# Editing a nanobody against a Marinomonas LuxR-type protein

The target is an HTH luxR-type domain-containing protein from Marinomonas, possibly just one domain of it.

Target sequence: MKKIHAIIIERGPLSPKEAAVLRYLCEGYLQKQIALKLFRSQSTVGKHIESISRKLDSHCAAEIVSMSVAMGLVKVEIREQTNTPIKALLIFLIINMLFIQTDGRRPPRPIRTVRISRTIRTQRES

Starting nanobody: DVQLQASGGGSVQAGGSLRLSCVASQNVSSFYYSGWYRQVPGSQRERVALITRLATFYAGSVEGRFTISRDNAKNSIYLQMNNLKPEDSAVYYCRAWLYGDYWGQGTQVTVSS

Predicted starting complex, target first:
Amino acid sequence: MKKIHAIIIERGPLSPKEAAVLRYLCEGYLQKQIALKLFRSQSTVGKHIESISRKLDSHCAAEIVSMSVAMGLVKVEIREQTNTPIKALLIFLIINMLFIQTDGRRPPRPIRTVRISRTIRTQRES
Amino acid sequence: DVQLQASGGGSVQAGGSLRLSCVASQNVSSFYYSGWYRQVPGSQRERVALITRLATFYAGSVEGRFTISRDNAKNSIYLQMNNLKPEDSAVYYCRAWLYGDYWGQGTQVTVSS
């Protein structure tokens, strides 16, 4: 399955919240859908869209998208939908193999489990 | 701060040409967008032409007659206006956007019939 994916190259004149809204606009989402994805009210997203419109000298969603691409703020591409958990796992493994093995980055701290803390010492009888 | 100095306006007969120049105090290649707007008294300022990193845009009324360009070596943005019409008469402003919205002073263009 093919899906439109947008990548923020740089924020330019936009705030971080405005850039997040812009990304979803470029992926073809409606204001209502963006509000759900960002856990914000439609009114809040609407205010971000108005601010984006002013900053990008745009008067509708189509102009916002075309201006953001022309300014080099966002890149739009078509991607095949894959199993995201498997893809994320593979990317994580590749990154850890490259950085941990080659550039000397510290590995994640091991989880100091109950082995050190006396196995969840419930202390109820002791 | 970005400072913009617009020039090149004047009076011309219909069918004539003018070239507007806008000299910036900073490298014009760093602007996210820049361009020209015009305003007739009693009307809202309208976009005439924009130049961005990847594309140019023109108002439908000027497309084919006006050309926007920039010269990075001279830190300048130009508007070549050909085949001018009386309805092109207005005060022209250059604009640039970097980390803020900056406007130059207006330059008057007057096209006589």

Residues are numbered sequentially along each chain, without an antibody numbering scheme. All structures and outcomes here come from computer prediction, not measurement.

The starting binder sits over a hydrophobic helical patch formed by the target's Met67, Ala70 and Met71. Its CDR1 tyrosines lean on Met71, while CDR2 hydrogen-bonds to the backbone of Ala70. Acidic target residues flank the patch: Glu10 pairs with binder Tyr32 and Arg53, Asp57 with Tyr37, Arg47 and Arg95, and Glu63 with Arg47. From CDR3, Trp97 reaches the target's Pro13 and Lys55.

Each design edits the running best, initially this nanobody, and is compared with it.

## 1. Y32M, L50H and F57I

Problem: In CDR1, Tyr32 hydrogen-bonds to target Glu10 and contacts Gly12, Pro13, Met71 and Leu73. In CDR2, Leu50 and Phe57 touch target Met67, and Phe57 also meets Ala70. What do Y32M, L50H and F57I do?

Solution: Predicted binding is greatly reduced, and the binder cannot be placed reliably. Losing the tyrosine hydroxyl or putting polar histidine beside Met67 could each contribute.

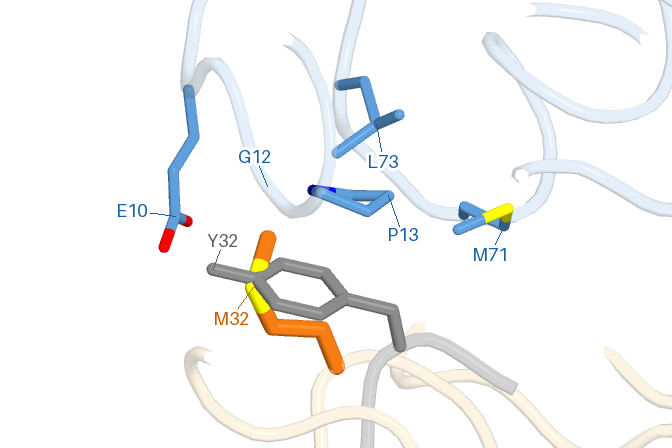
Y32M near target Glu10, Pro13 and Met71, with the old side chain gray, the new one orange and target residues blue. Only one of the repeated predictions is pictured each time, with dashes for its possible hydrogen bonds; a bond that most other predictions lack is treated as absent in the text.

## 2. Y33W and F57Y

Problem: CDR1's Tyr33 hydrogen-bonds to the backbone of target Lys55 and lies against Leu56, Asp57, Met67 and Met71. Binder Phe57 covers target Met67 and Ala70. How do the larger aromatics of Y33W and F57Y fare?

Solution: This design is predicted to bind far worse, with no dependable placement. The added bulk may crowd the patch around Met67.

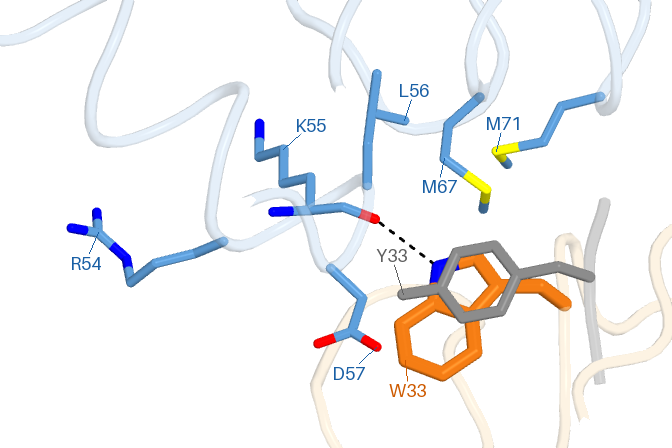
Y33W beside target Lys55, Asp57, Met67 and Met71.

## 3. Y32M and W97L

Problem: Binder Tyr32 bonds to target Glu10, and Trp97 rests on target Pro13 and Lys55. What happens when Y32M and W97L remove both aromatics?

Solution: Predicted binding is reduced. Met32 keeps most of the tyrosine's neighbors but loses Pro13 and the Glu10 hydrogen bond. Leu97 trades Lys55 for Met71, and binder Tyr33 moves its hydrogen bond to target Asp57. The missing Glu10 bond is a plausible cost, though it is not isolated.

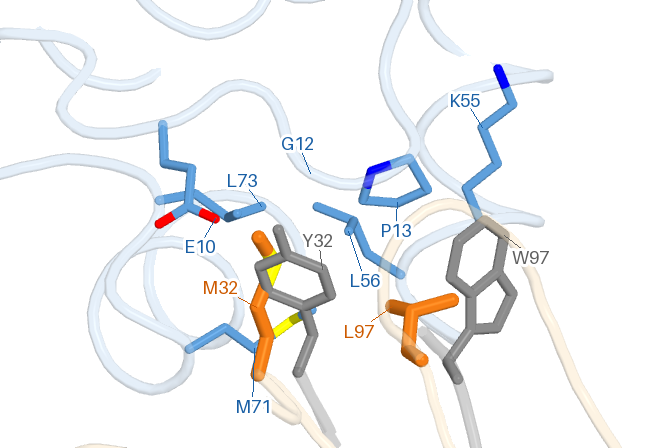
Y32M and W97L among target Glu10, Pro13, Lys55 and Met71.

## 4. T52K and L54V

Problem: CDR2's Thr52 touches target Met67, Ala70 and Met71 and hydrogen-bonds to the Ala70 backbone. Binder Leu54 also meets Ala70, bonding backbone to backbone. What follows from T52K and L54V?

Solution: The binder loses any trustworthy position, and predicted binding falls sharply. A long, charged lysine probably fits poorly where the loop hugs a hydrophobic helix.

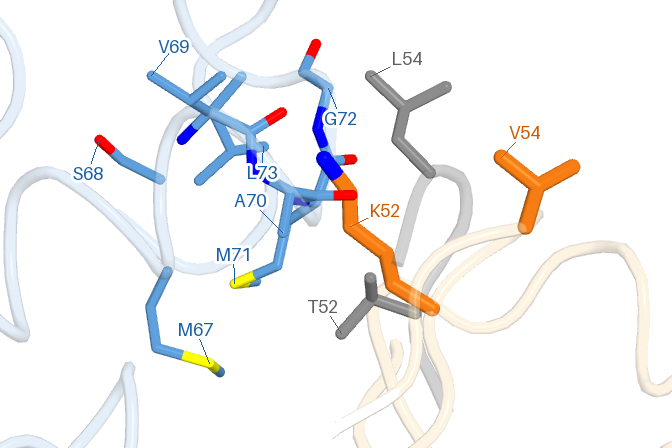
T52K and L54V, overlaid on the earlier pose, along target Met67 to Leu73.

## 5. Y33L and R95M

Problem: Binder Tyr33 spans target Lys55, Asp57 and the methionines, while CDR3's Arg95 forms a salt bridge with Asp57. What is the effect of the nonpolar pair Y33L and R95M?

Solution: Much weaker binding is predicted, and the arrangement is uncertain. Neither new side chain can offer Asp57 a polar partner, which may explain the drop.

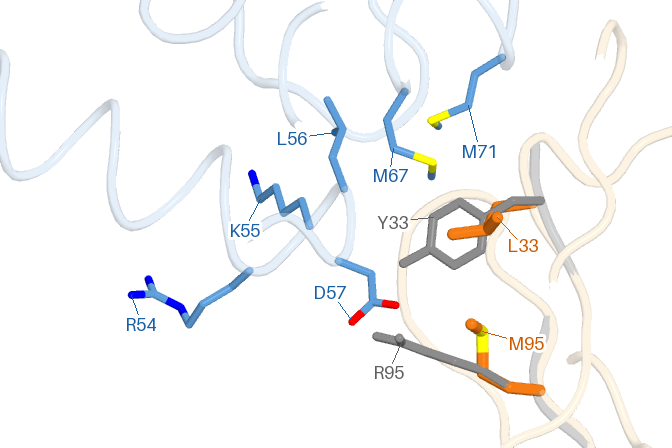
Y33L and R95M, overlaid on the earlier pose, near target Lys55, Asp57 and Met71.

## 6. Y32E and T52P

Problem: Binder Tyr32 hydrogen-bonds to target Glu10, and Thr52 to the backbone of target Ala70. How do Y32E and T52P affect things?

Solution: Predicted binding is greatly reduced, leaving no credible pose. Glutamate would likely repel Glu10, and proline may distort CDR2.

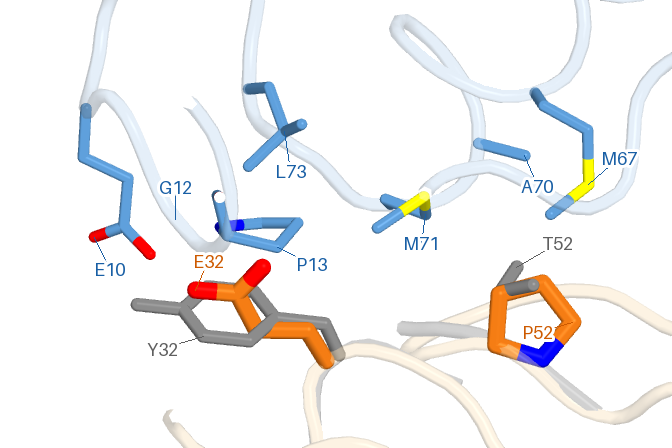
Y32E and T52P, overlaid on the earlier pose, near target Glu10, Ala70 and Met71.

## 7. A55D and R95S

Problem: CDR2's Ala55 grazes target Ala70, and binder Arg95 pairs with target Asp57. What comes of A55D and R95S?

Solution: The design is predicted to bind far worse and finds no reliable seat. Serine cannot form the salt bridge, and aspartate brings charge to the hydrophobic patch's edge. Either could be responsible.

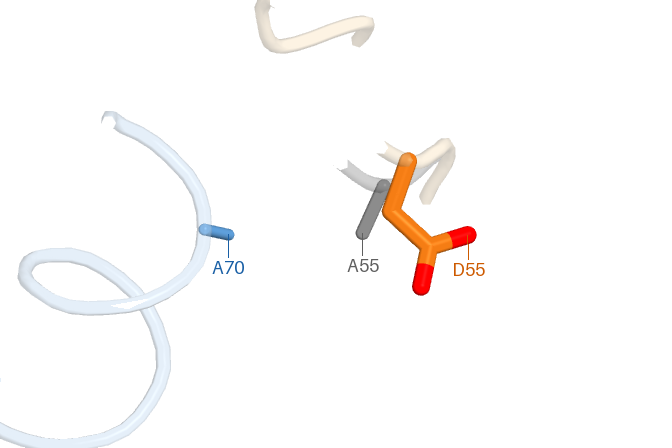
A55D, overlaid on the earlier pose, beside target Ala70.

## 8. Y33N, T52Y and F57M

Problem: Binder Tyr33, Thr52 and Phe57 all contact target Met67, and the first two also reach Met71. How does redistributing their bulk with Y33N, T52Y and F57M work out?

Solution: Predicted binding drops steeply, with the placement in doubt. Asparagine offers the methionines little nonpolar surface, and tyrosine may be too large for position 52.

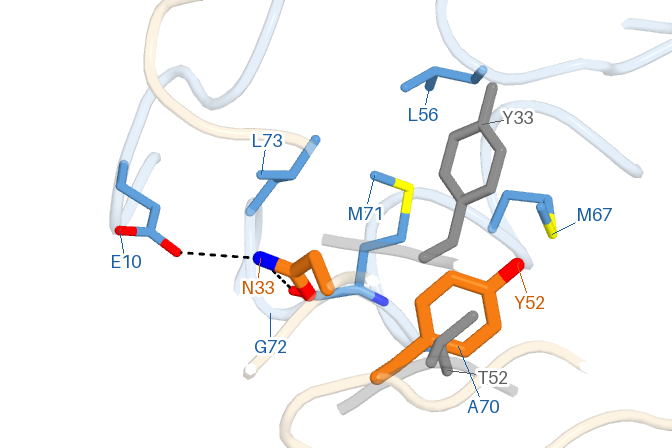
Y33N and T52Y around target Met67, Ala70 and Met71.

## 9. Y32T, Y33A and L50F

Problem: The binder's Tyr32 and Tyr33 cover the target from Glu10 to Asp57, and Leu50 touches Met67. What do Y32T, Y33A and L50F change?

Solution: Far poorer binding is predicted, without a well-defined complex. Shrinking both tyrosines probably leaves Met71 poorly covered, whatever the phenylalanine adds.

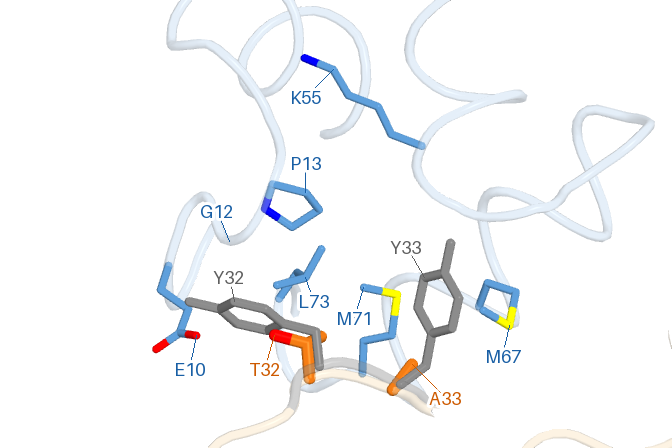
Y32T and Y33A, overlaid on the earlier pose, near target Glu10, Met67 and Met71.

## 10. T56I, W97I and Y99R

Problem: Binder Trp97 lies against target Pro13 and Lys55, while CDR2's Thr56 and CDR3's Tyr99 make no lasting target contact. What is the result of T56I, W97I and Y99R?

Solution: Predicted binding is improved, and all three edits enter the running best. Ile97 keeps Pro13 but leaves Lys55, Arg99 brushes Pro13, and Ile56 stays clear. Binder Tyr33 shifts its hydrogen bond to target Asp57, and Arg95 nestles against that same residue, while Leu50 leaves Met67. A snugger fit around Asp57 may help, but no single edit can take the credit.

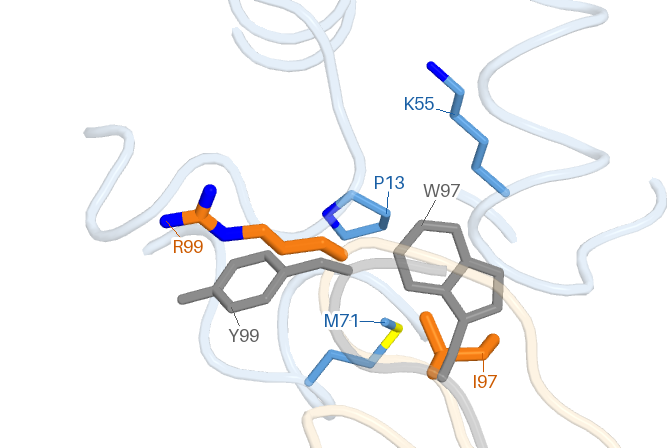
W97I and Y99R near target Pro13, Lys55 and Met71.

## 11. R95L and L98K

Problem: Binder Arg95 both lies against and charge-pairs with target Asp57. CDR3's Leu98 only skims target Gly12 and Pro13. How do R95L and L98K perform?

Solution: The design is predicted to bind much worse. Leu95 makes no lasting contact, Lys98 stays peripheral, and binder Tyr33 also lets go of Asp57. The lost salt bridge is the likely cause, consistent with designs 5 and 7.

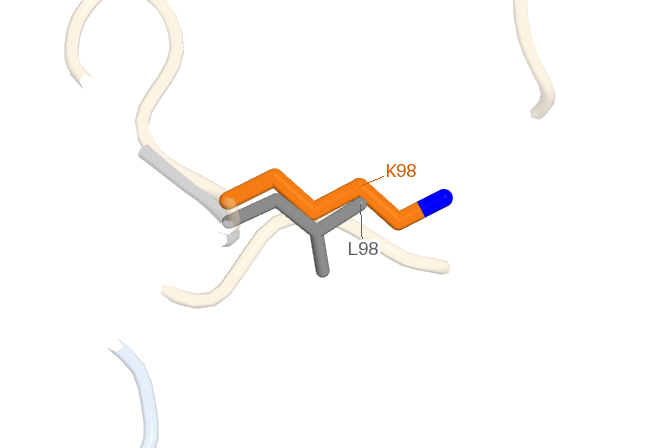
L98K, with no target residue close enough to be drawn.

## 12. Y33M and L98A

Problem: Binder Tyr33 now hydrogen-bonds to target Asp57 and contacts Met67 and Met71, while Leu98 skims Gly12 and Pro13. What do Y33M and L98A bring?

Solution: Better binding is predicted, so both edits join the running best. Met33 gives up the hydrogen bond and rests on Met71, and Ala98 remains marginal. Binder Ile97 gains target Met71, and Tyr37 settles against Asp57. Flexible methionine may let its neighbors fit better, though the edits are not tested separately.

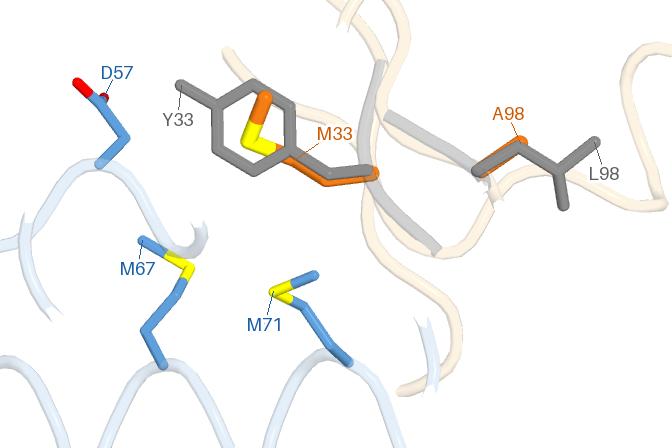
Y33M and L98A, shown with target Asp57, Met67 and Met71.

## 13. Y32I and I97V

Problem: Binder Tyr32 still bonds to target Glu10, and Ile97 bridges target Pro13 and Met71. Where do Y32I and I97V lead?

Solution: Predicted binding is greatly reduced. Ile32 touches Pro13, Met71 and Leu73 but loses Glu10 and Gly12, while the shorter Val97 no longer reaches Met71. Both losses probably matter.

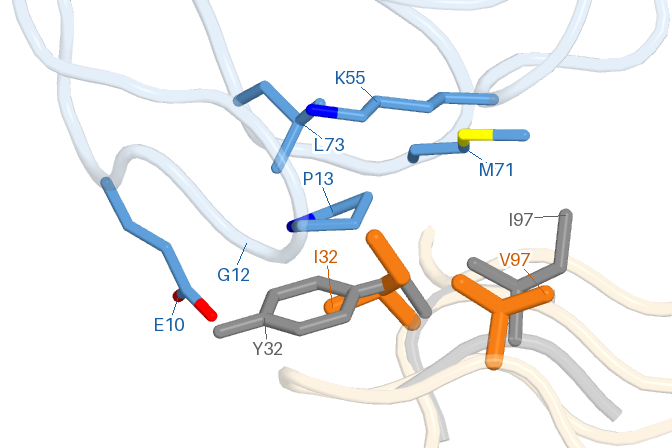
Y32I and I97V among target Glu10, Pro13, Met71 and Leu73.

## 14. Y32F, T52I and F57L

Problem: Binder Tyr32 and Thr52 use their hydroxyls to bond to target Glu10 and Ala70, respectively, and Phe57 touches Ala70. What happens with Y32F, T52I and F57L?

Solution: Binding is predicted to be far weaker. Phe32 keeps the ring's contacts without the hydrogen bond. Ile52 loses its bond too but adds Met67, which Leu57 only grazes, and binder Ile97 slips off target Met71. The Glu10 bond is again a suspect, as is extra bulk at position 52.

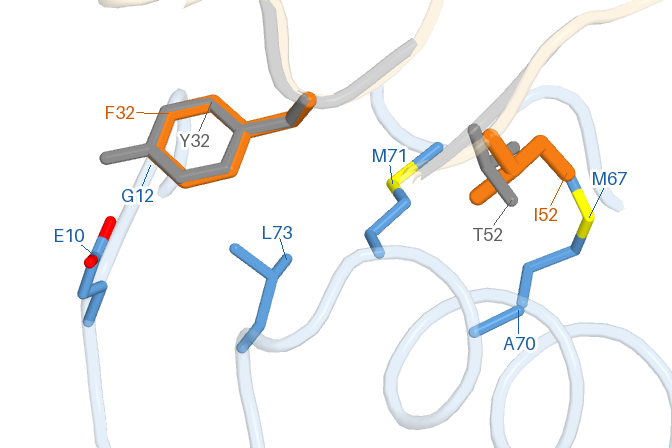
Y32F and T52I, with the old binder overlaid on the new pose, near target Glu10, Ala70 and Met71.

## 15. T52A and D101G

Problem: Binder Thr52 touches target Ala70 and Met71 and bonds to the Ala70 backbone. CDR3's Asp101 has no lasting target contact. What difference do T52A and D101G make?

Solution: Predicted binding is improved, and the running best takes both edits. Ala52 keeps both neighbors without the hydrogen bond, and Gly101 stays off the target. Binder Ala55 closes onto target Ala70 and Ile97 reaches Leu56, although Arg47 loses its salt bridge to Asp57. A smaller residue 52 may let CDR2 sit closer, but glycine could also help indirectly.

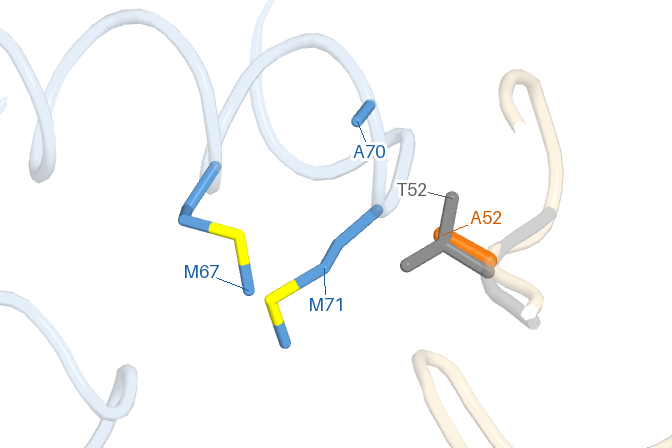
T52A facing target Met67, Ala70 and Met71.

## 16. I97L, A98L and R99N

Problem: Binder Ile97 contacts target Pro13, Leu56 and Met71. Ala98 skims target Gly12 and Pro13, and Arg99 sits near the like-charged target Arg11. How do I97L, A98L and R99N turn out?

Solution: The design is predicted to bind worse, and the binder shifts. Leu97 loses Pro13, while Leu98 and Asn99 make only glancing contact. Removing the like-charge pairing apparently does not offset the altered fit.

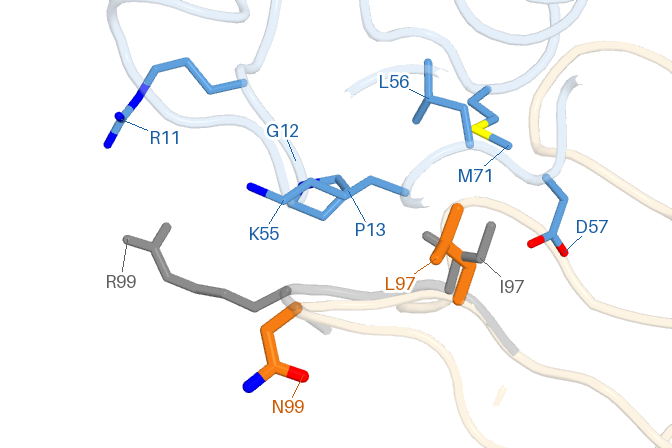
I97L and R99N near target Arg11, Pro13, Leu56 and Met71.

## The resulting nanobody

Design 15 is the best overall, carrying Y33M, T52A, T56I, W97I, L98A, Y99R and D101G. It is predicted to bind far better than the start, with a confidently modelled interface.

Final sequence: DVQLQASGGGSVQAGGSLRLSCVASQNVSSFYMSGWYRQVPGSQRERVALIARLAIFYAGSVEGRFTISRDNAKNSIYLQMNNLKPEDSAVYYCRAIARGGYWGQGTQVTVSS

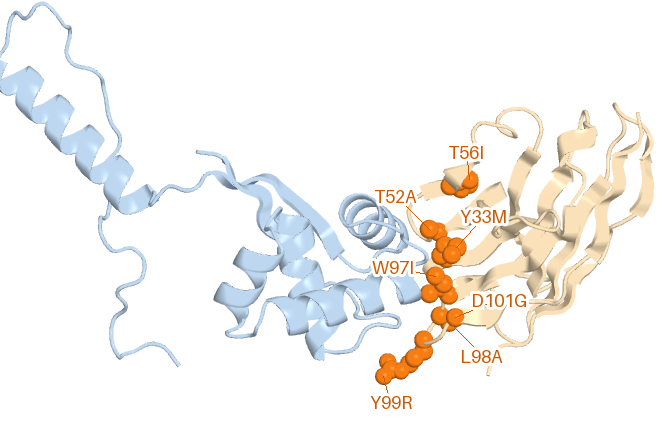
The final complex, with the target pale blue, the binder pale orange and side chains that differ from the start as orange spheres.

## What this target wants

The predictions favor a close nonpolar fit around target Met71. On the binder, that means flexible methionine at 33, small alanine at 52, and isoleucine at 97 spanning target Pro13, Leu56 and Met71. Binder Arg53 and Leu54 hold target Ala70 through backbone hydrogen bonds.

They also favor polar partners for the target's acidic rim: Tyr32 and Arg53 for Glu10, Tyr37 and Arg95 for Asp57, and Arg47 for Glu63 and the Asp57 backbone.

Edits always come in groups, so the cautions are inferences. The predictions argue against replacing binder Tyr32 or Arg95, putting bulk, charge or proline at 52, or using leucine or valine at 97. Designs that replace Phe57 also all fare worse, although its final contacts do not explain why.